# Reading an antibody interface through its edits

The starting design is an antibody Fv whose heavy and light chains sit on loops, strands and a helical stretch of a DUF5675 domain-containing protein from Orenia. All structures and binding changes here come from computer modelling, and none is measured.

Target: MNEIRVIRKEESEESILGEIYVDGEKVGYTLERTWKNNLPNESCIPPGEYKAFIKKKETSRWSYDVIQLEDVFKRTAIQIHVGNYPDDTQGCILVGKGKGKDAVWSSRDAFEELMSKIDSEELKVIVEYDNKKKRG

Starting design: VH: QVQLVQSGAEVKKPGASVKVSCKASGYTFTDYYMHWVRQAPGQGLEWMGEIKPKNDRTNYNEKFKSRVTMTRDTSTSTVYMELSSLRSEDTAVYYCARRSEDDAFDLWGQGTTVTVSS VL: DIQMTQSPSSLSASVGDRVTITCRASQGIDSSLAWYQQKPGKAPKLLIYSASRLQTGVPSRFSGSGSGTDFTFTISSLQPEDIATYYCQQYLGLPWTFGQGTKLEIK

Predicted complex (target, then binder):
Amino acid sequence: MNEIRVIRKEESEESILGEIYVDGEKVGYTLERTWKNNLPNESCIPPGEYKAFIKKKETSRWSYDVIQLEDVFKRTAIQIHVGNYPDDTQGCILVGKGKGKDAVWSSRDAFEELMSKIDSEELKVIVEYDNKKKRG
Amino acid sequence: QVQLVQSGAEVKKPGASVKVSCKASGYTFTDYYMHWVRQAPGQGLEWMGEIKPKNDRTNYNEKFKSRVTMTRDTSTSTVYMELSSLRSEDTAVYYCARRSEDDAFDLWGQGTTVTVSS
Amino acid sequence: DIQMTQSPSSLSASVGDRVTITCRASQGIDSSLAWYQQKPGKAPKLLIYSASRLQTGVPSRFSGSGSGTDFTFTISSLQPEDIATYYCQQYLGLPWTFGQGTKLEIK
Repeated sequence: MNEIRVIRKEESEESILGEIYVDGEKVGYTLERTWKNNLPNESCIPPGEYKAFIKKKETSRWSYDVIQLEDVFKRTAIQIHVGNYPDDTQGCILVGKGKGKDAVWSSRDAFEELMSKIDSEELKVIVEYDNKKKRG
Repeated sequence: QVQLVQSGAEVKKPGASVKVSCKASGYTFTDYYMHWVRQAPGQGLEWMGEIKPKNDRTNYNEKFKSRVTMTRDTSTSTVYMELSSLRSEDTAVYYCARRSEDDAFDLWGQGTTVTVSS
Repeated sequence: DIQMTQSPSSLSASVGDRVTITCRASQGIDSSLAWYQQKPGKAPKLLIYSASRLQTGVPSRFSGSGSGTDFTFTISSLQPEDIATYYCQQYLGLPWTFGQGTKLEIK
């Protein structure tokens, strides 16, 4: 029902900066670790389309509800959650209203806006590279 | 109970260094970024930088980057801020502040007055 | 750097008055703005985050509004204990910056 789209835009030695959309409306920016051959705790996840659900804070390590992706190849507990730097995640997707070098800012506000646009129990998360980046 | 307690007032000469401590209690020290903010007499607030206690990652305001060092000791739940090559305009109250998961500073130390005079 | 400009720099008001303070950002900051109260001789205290959300334990006479570049802080009915300097602060981008402060006094 709701579609979350993460478009990976810029890659450095430490991180991938991208943009995040809900049903075509931009919410902000994303930060992920770089690709490390899908290695758990080190790598971002493979691009693709994932079913997702709201993981309630009562069953989670977080003090707030998070979005969790299902069936990520050889990965577990891949989530969209709050954080600023690559070392705030072990392969999850961080969000922010602002961005900097290897960073996103105002992550809580961005995450709350993202959550406010979800009105269905059925979610999918699409992770893809920007087509223009592939031409380099 | 939940608090940040800073070291006492310091008087320094120009060119010296000062190291201010900030001890956290009542919460999990490594879960939150710690920031330093200073206030010159009769002036507003100025952000100096931050440290992630879990892994020592720092980000400094460019204004202070060449002179400031932030460190921490997880065994004592303490953050340190050292400012070198002190000048008279560094006379200020220095605060440590915890950044909440809501991105605001929800807990502040009592402040440490640093006076730089010849 | 994102500059934050508060207005007015000082004001006097009577107990029971509605007090309004404004804060303007030099570029859009969405709703990534906090308000702090600093009483004489004390550390700042967080009142409002995300432009309009009241911090736990803060009296409901305090409120905030705005987004983008223009923000307003309001005390609906001024109390004697509200004597303080008030600061806005943006947290959209580094360096994090504060307004110059608004000193509030009781007539």

Binder residues carry H: or L: and are numbered sequentially along each chain; unprefixed residues belong to the target.

The heavy chain surrounds Y85, D87 and D88, with H:K52 and H:R57 supplying salt bridges, while its third loop reaches N84 and S106 through R108. The light chain covers K97, W105, S106, D109 and E112. Each mutant is made from the running best and compared with it.

## L:L92I/L:G93N

Is this mutant a gain, a loss or neutral for predicted binding?

Prediction: A gain, and it becomes the running best.

In the third light loop, isoleucine keeps leucine's packing on K97 but gives up G98. The new asparagine grazes G98, K99 and W105, where glycine only brushed W105. These small shifts do not clearly explain the gain.

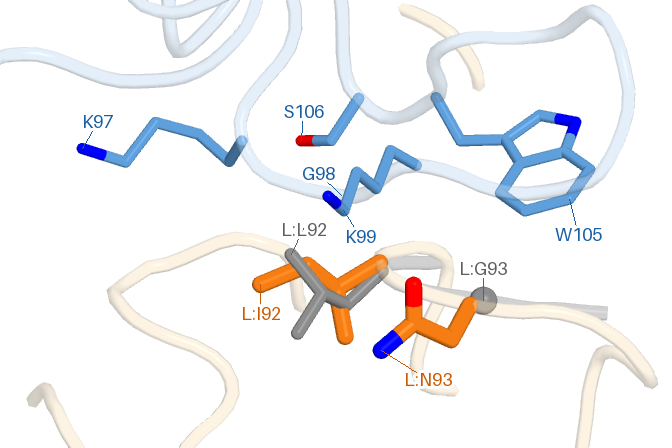
L:L92I/L:G93N near K97, G98, K99 and W105, with old side chains gray, new ones orange and target residues blue. Only one of the repeated predictions is pictured each time, with dashes for its possible hydrogen bonds; some don't hold up in repeat predictions, and the text doesn't count them.

## H:N59D

True or false: this edit changes modelled binding very little.

Prediction: False; binding deteriorates.

Both side chains hydrogen-bond to Y85 from the second heavy loop, so the contacts offer no explanation. The added negative charge may be unwelcome near H:E50 and the target's acidic loop.

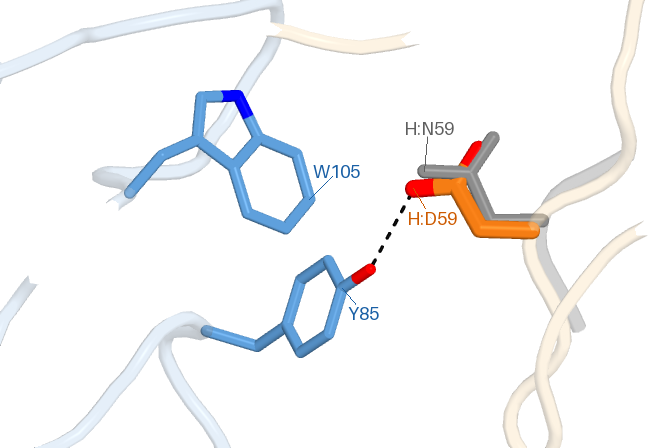
H:N59D beside Y85 and W105.

## H:R99K/L:S50G/L:L94Q

Is this mutant expected to bind worse than the running best?

Prediction: Yes, it binds worse.

Lysine loses arginine's hydrogen bond to N84, and glycine loses serine's to D109. Glutamine still packs on W105. Elsewhere, L:N93 gains a bond to the K99 backbone, but heavy-chain bonds to D88, Y85 and S63 disappear. The thinner polar network probably accounts for the loss.

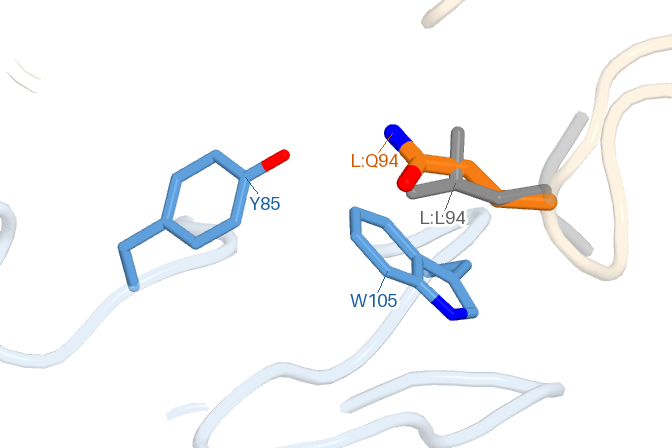
L:L94Q with Y85 and W105.

## H:N55H/H:R57I/H:D102Q

Which word fits this mutant's computed binding: stronger or weaker?

Prediction: Weaker.

Histidine preserves the hydrogen bond to D87 and adds packing. Isoleucine also packs on D87, but forfeits arginine's salt bridges to E14 and D87 and its contact with Y85. Glutamine rests on R108 without a salt bridge, and H:K52 loses its bond to the D87 backbone. Packing seems a poor substitute for charge pairing at this acidic patch.

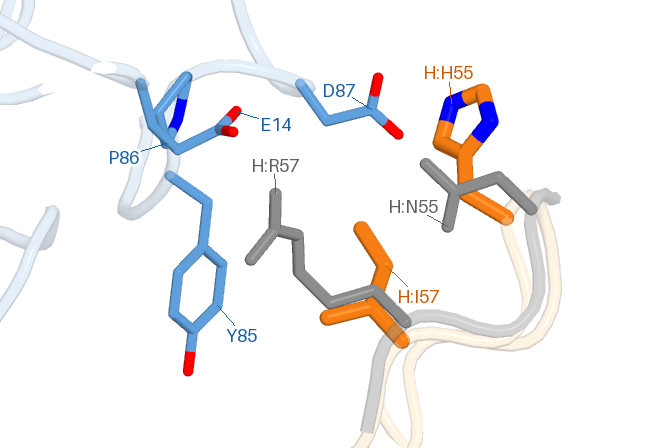
H:R57I/H:N55H near E14, Y85, P86 and D87.

## H:R99Y/L:S32V/L:L94F

Going by predicted binding, would I regret ordering this mutant?

Prediction: Probably; binding gets far worse.

In the running best, H:R99 hydrogen-bonds to N84, L:S32 bonds to S106 and D109, and L:L94 lies against W105. The mutant has no reliable placement, so its contacts are unknown. Valine lacks serine's hydroxyl and two aromatic rings might crowd the interface, but no single edit can be blamed.

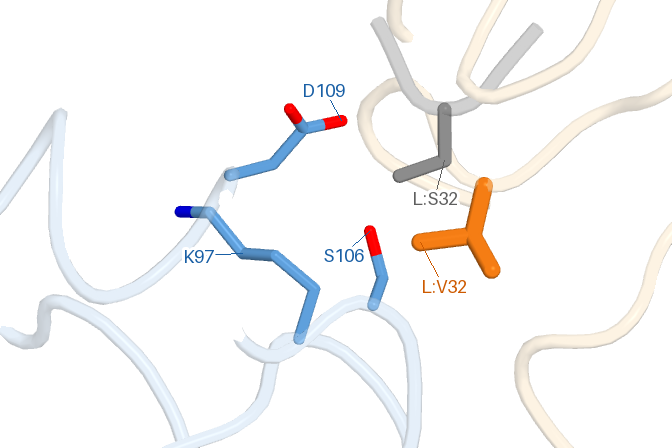
L:S32V with K97, S106 and D109.

## L:D30N/L:Y91H

Does modelled binding to the target drop?

Prediction: Yes, it drops sharply.

L:D30 forms a salt bridge with K97, though it lies near the like-charged E113. L:Y91 packs on S106 and hydrogen-bonds to D109. How the mutant docks is uncertain. Neutral asparagine cannot make a salt bridge, and the shorter histidine may fall short of D109.

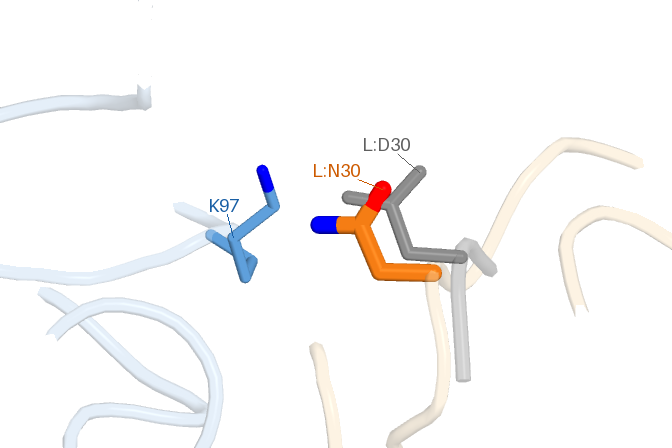
L:D30N beside K97, overlaid on the earlier design's pose.

## L:Y91R

How would you label the predicted change: gain, loss or neutral?

Prediction: A large loss.

Arginine might seem a natural partner for D109, yet it makes only a backbone hydrogen bond to S106. Tyrosine's packing on S106 and bond to D109 both vanish. Even with L:D30 no longer near E113, the design suffers, suggesting that this site needs tyrosine's shape and hydroxyl more than a complementary charge.

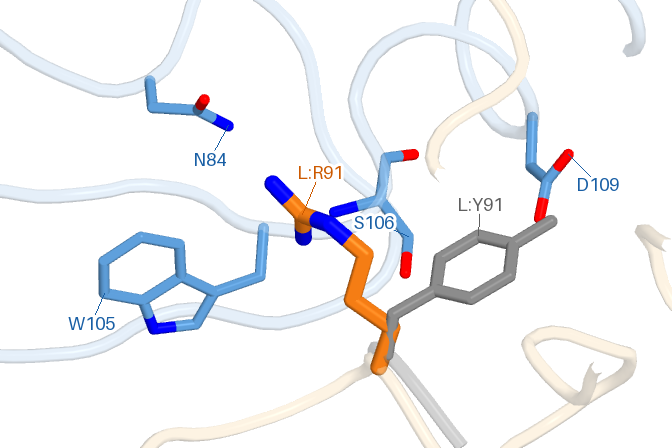
L:Y91R among N84, W105, S106 and D109.

## H:E50G/L:S50T/L:Y91F

True or false: computed binding stays close to that of the running best.

Prediction: False; binding deteriorates.

Glycine gives up glutamate's hydrogen bond and packing with Y85. Threonine touches D109 without serine's hydrogen bond. Phenylalanine still packs on S106 but has no hydroxyl for D109. Each edit removes a polar contact, so any could contribute.

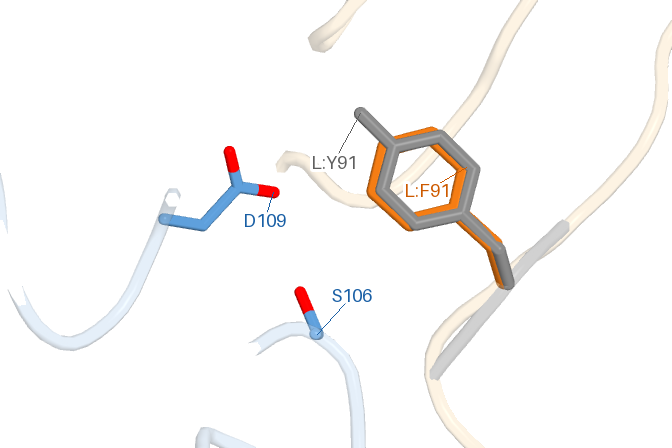
L:Y91F with S106 and D109.

## H:D102N/L:L33V/L:N93G

Does the model make this a worse binder than the running best?

Prediction: No, it binds better, and all three edits carry forward.

Asparagine only skims R108, where aspartate made a salt bridge. Neither residue at L:33 has a lasting target contact. L:93 returns to glycine, brushing W105 alone. The contacts leave the gain unexplained, although removing a charge that lies near E112 in the starting design could help.

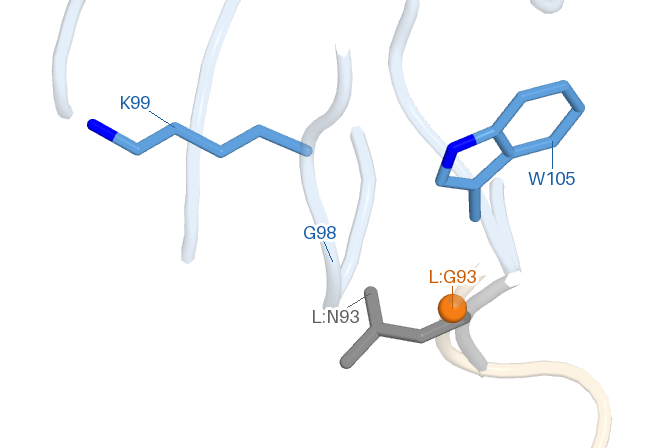
L:N93G near G98, K99 and W105.

## H:K52M/L:D30W

Is the expected binding stronger or weaker?

Prediction: Weaker.

Methionine abandons lysine's salt bridges to D87 and D88 and its bond to the D87 backbone, and H:R57 stops packing on D87. Tryptophan keeps contact with K97 and removes the like charge near E113, but sacrifices the salt bridge. The lost charge pairs likely outweigh that relief.

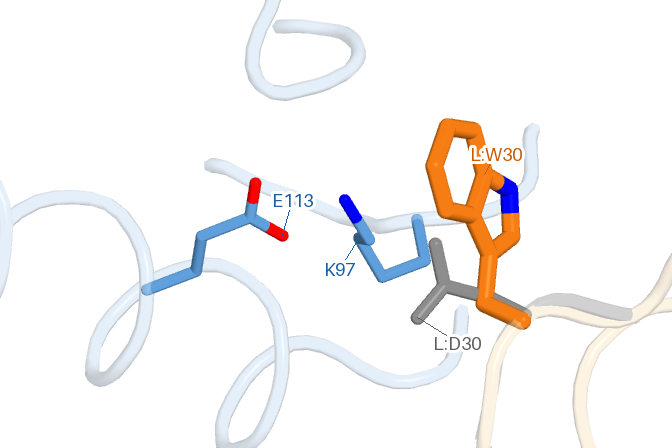
L:D30W with K97 and E113.

## H:R57M/H:D103A/L:R53S

Would the binding forecast make me regret ordering this one?

Prediction: Probably; binding gets much worse.

The original arginines pair with acids, H:R57 with E14 and D87 and L:R53 with E112. H:D103 packs on S106 and hydrogen-bonds to the backbone of S107 and R108. The model cannot settle on a pose for the mutant, plausibly because three charged anchors go at once.

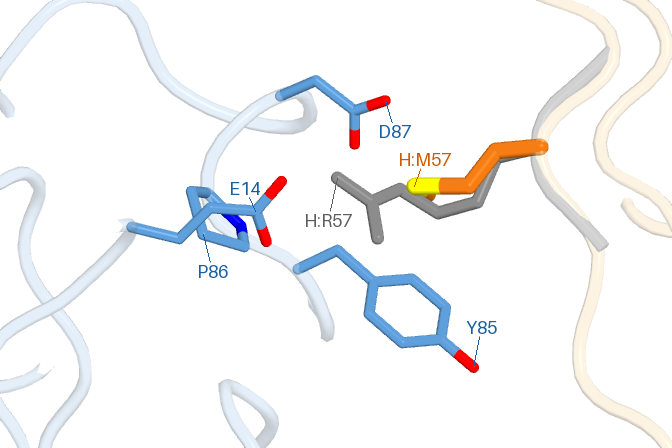
H:R57M near E14, Y85 and D87, overlaid on the earlier design's pose.

## L:W96F

Judge this mutant: does predicted binding fall?

Prediction: No, it climbs, and the edit joins the running best.

Both aromatic side chains pack on W105 from the third light loop. The smaller phenylalanine may fit more comfortably against the target's tryptophan, though the contact itself is simply retained.

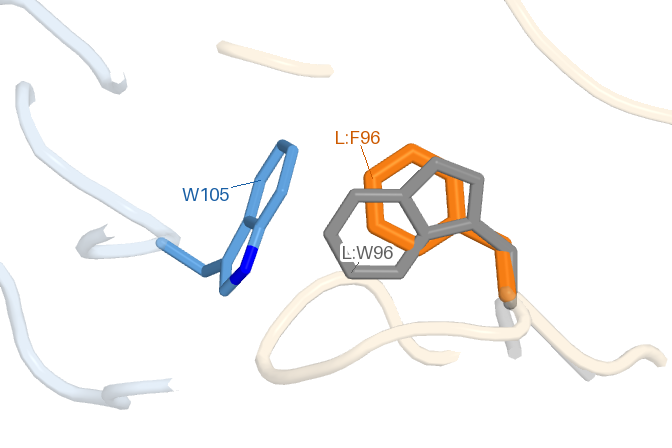
L:W96F beside W105.

## H:N55Y/H:R99E/H:D103E

Would you call the modelled effect on binding a gain, a loss or neutral?

Prediction: A large loss.

These positions normally hydrogen-bond to D87, N84 and the S107 and R108 backbone, respectively. No trustworthy pose emerges for the mutant. Added bulk at H:55, reversed charge at H:99 or extra length at H:103 could each disturb those bonds.

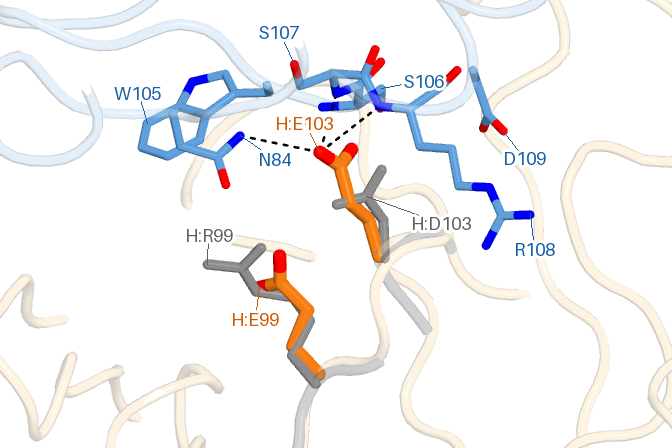
H:D103E/H:R99E near N84, S106, S107 and R108.

## H:N59F/L:S50T/L:L94D

True or false: these edits have little effect on computed binding.

Prediction: True, and the running best stays as it is.

Phenylalanine trades the hydrogen bond to Y85 for packing on Y85 and W105. Threonine both touches and hydrogen-bonds to D109 here, while aspartate keeps the contact with W105 and adds a hydrogen bond. These exchanges may each be harmless, or may offset one another.

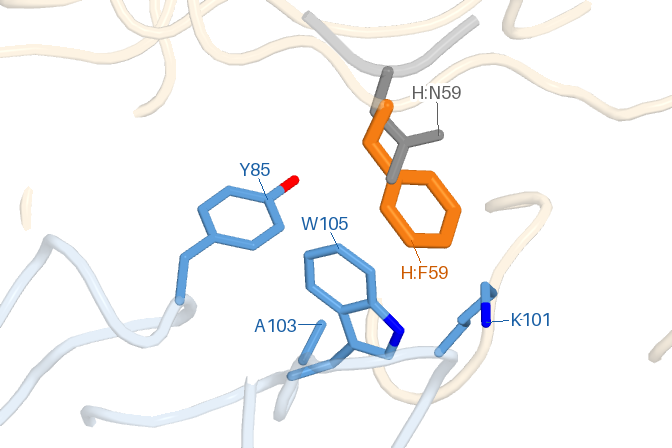
H:N59F with Y85, K101, A103 and W105.

## What the target wants

The best design carries H:D102N/L:L33V/L:L92I/L:W96F. It has a confidently modelled interface and is predicted to bind far better than the start.

Final design: VH: QVQLVQSGAEVKKPGASVKVSCKASGYTFTDYYMHWVRQAPGQGLEWMGEIKPKNDRTNYNEKFKSRVTMTRDTSTSTVYMELSSLRSEDTAVYYCARRSENDAFDLWGQGTTVTVSS VL: DIQMTQSPSSLSASVGDRVTITCRASQGIDSSVAWYQQKPGKAPKLLIYSASRLQTGVPSRFSGSGSGTDFTFTISSLQPEDIATYYCQQYIGLPFTFGQGTKLEIK

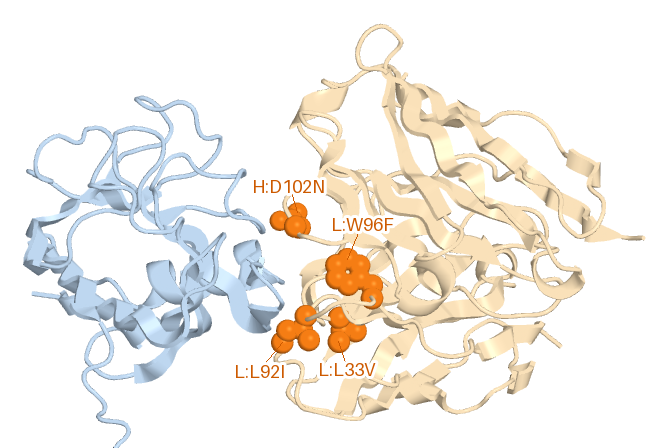
The final complex, with the target pale blue, the binder pale orange and side chains that differ from the start as orange spheres.

The predictions favor positive charges at H:52 and H:57 facing E14, D87 and D88, with L:R53 opposite E112 and L:D30 opposite K97. They also favor keeping H:Y33 and H:E50 around Y85, H:R99 at N84, H:D103 against the helix backbone, and small hydroxyl side chains at L:32 and L:50. Most of this evidence comes from combined edits.

Single edits give the clearest guidance: tyrosine over arginine at L:91, phenylalanine over tryptophan at L:96, and asparagine over aspartate at H:59. The salt bridge to R108 appears dispensable. Otherwise, the predictions argue against swapping charged anchors for hydrophobic side chains or stripping hydrogen bonds from D109.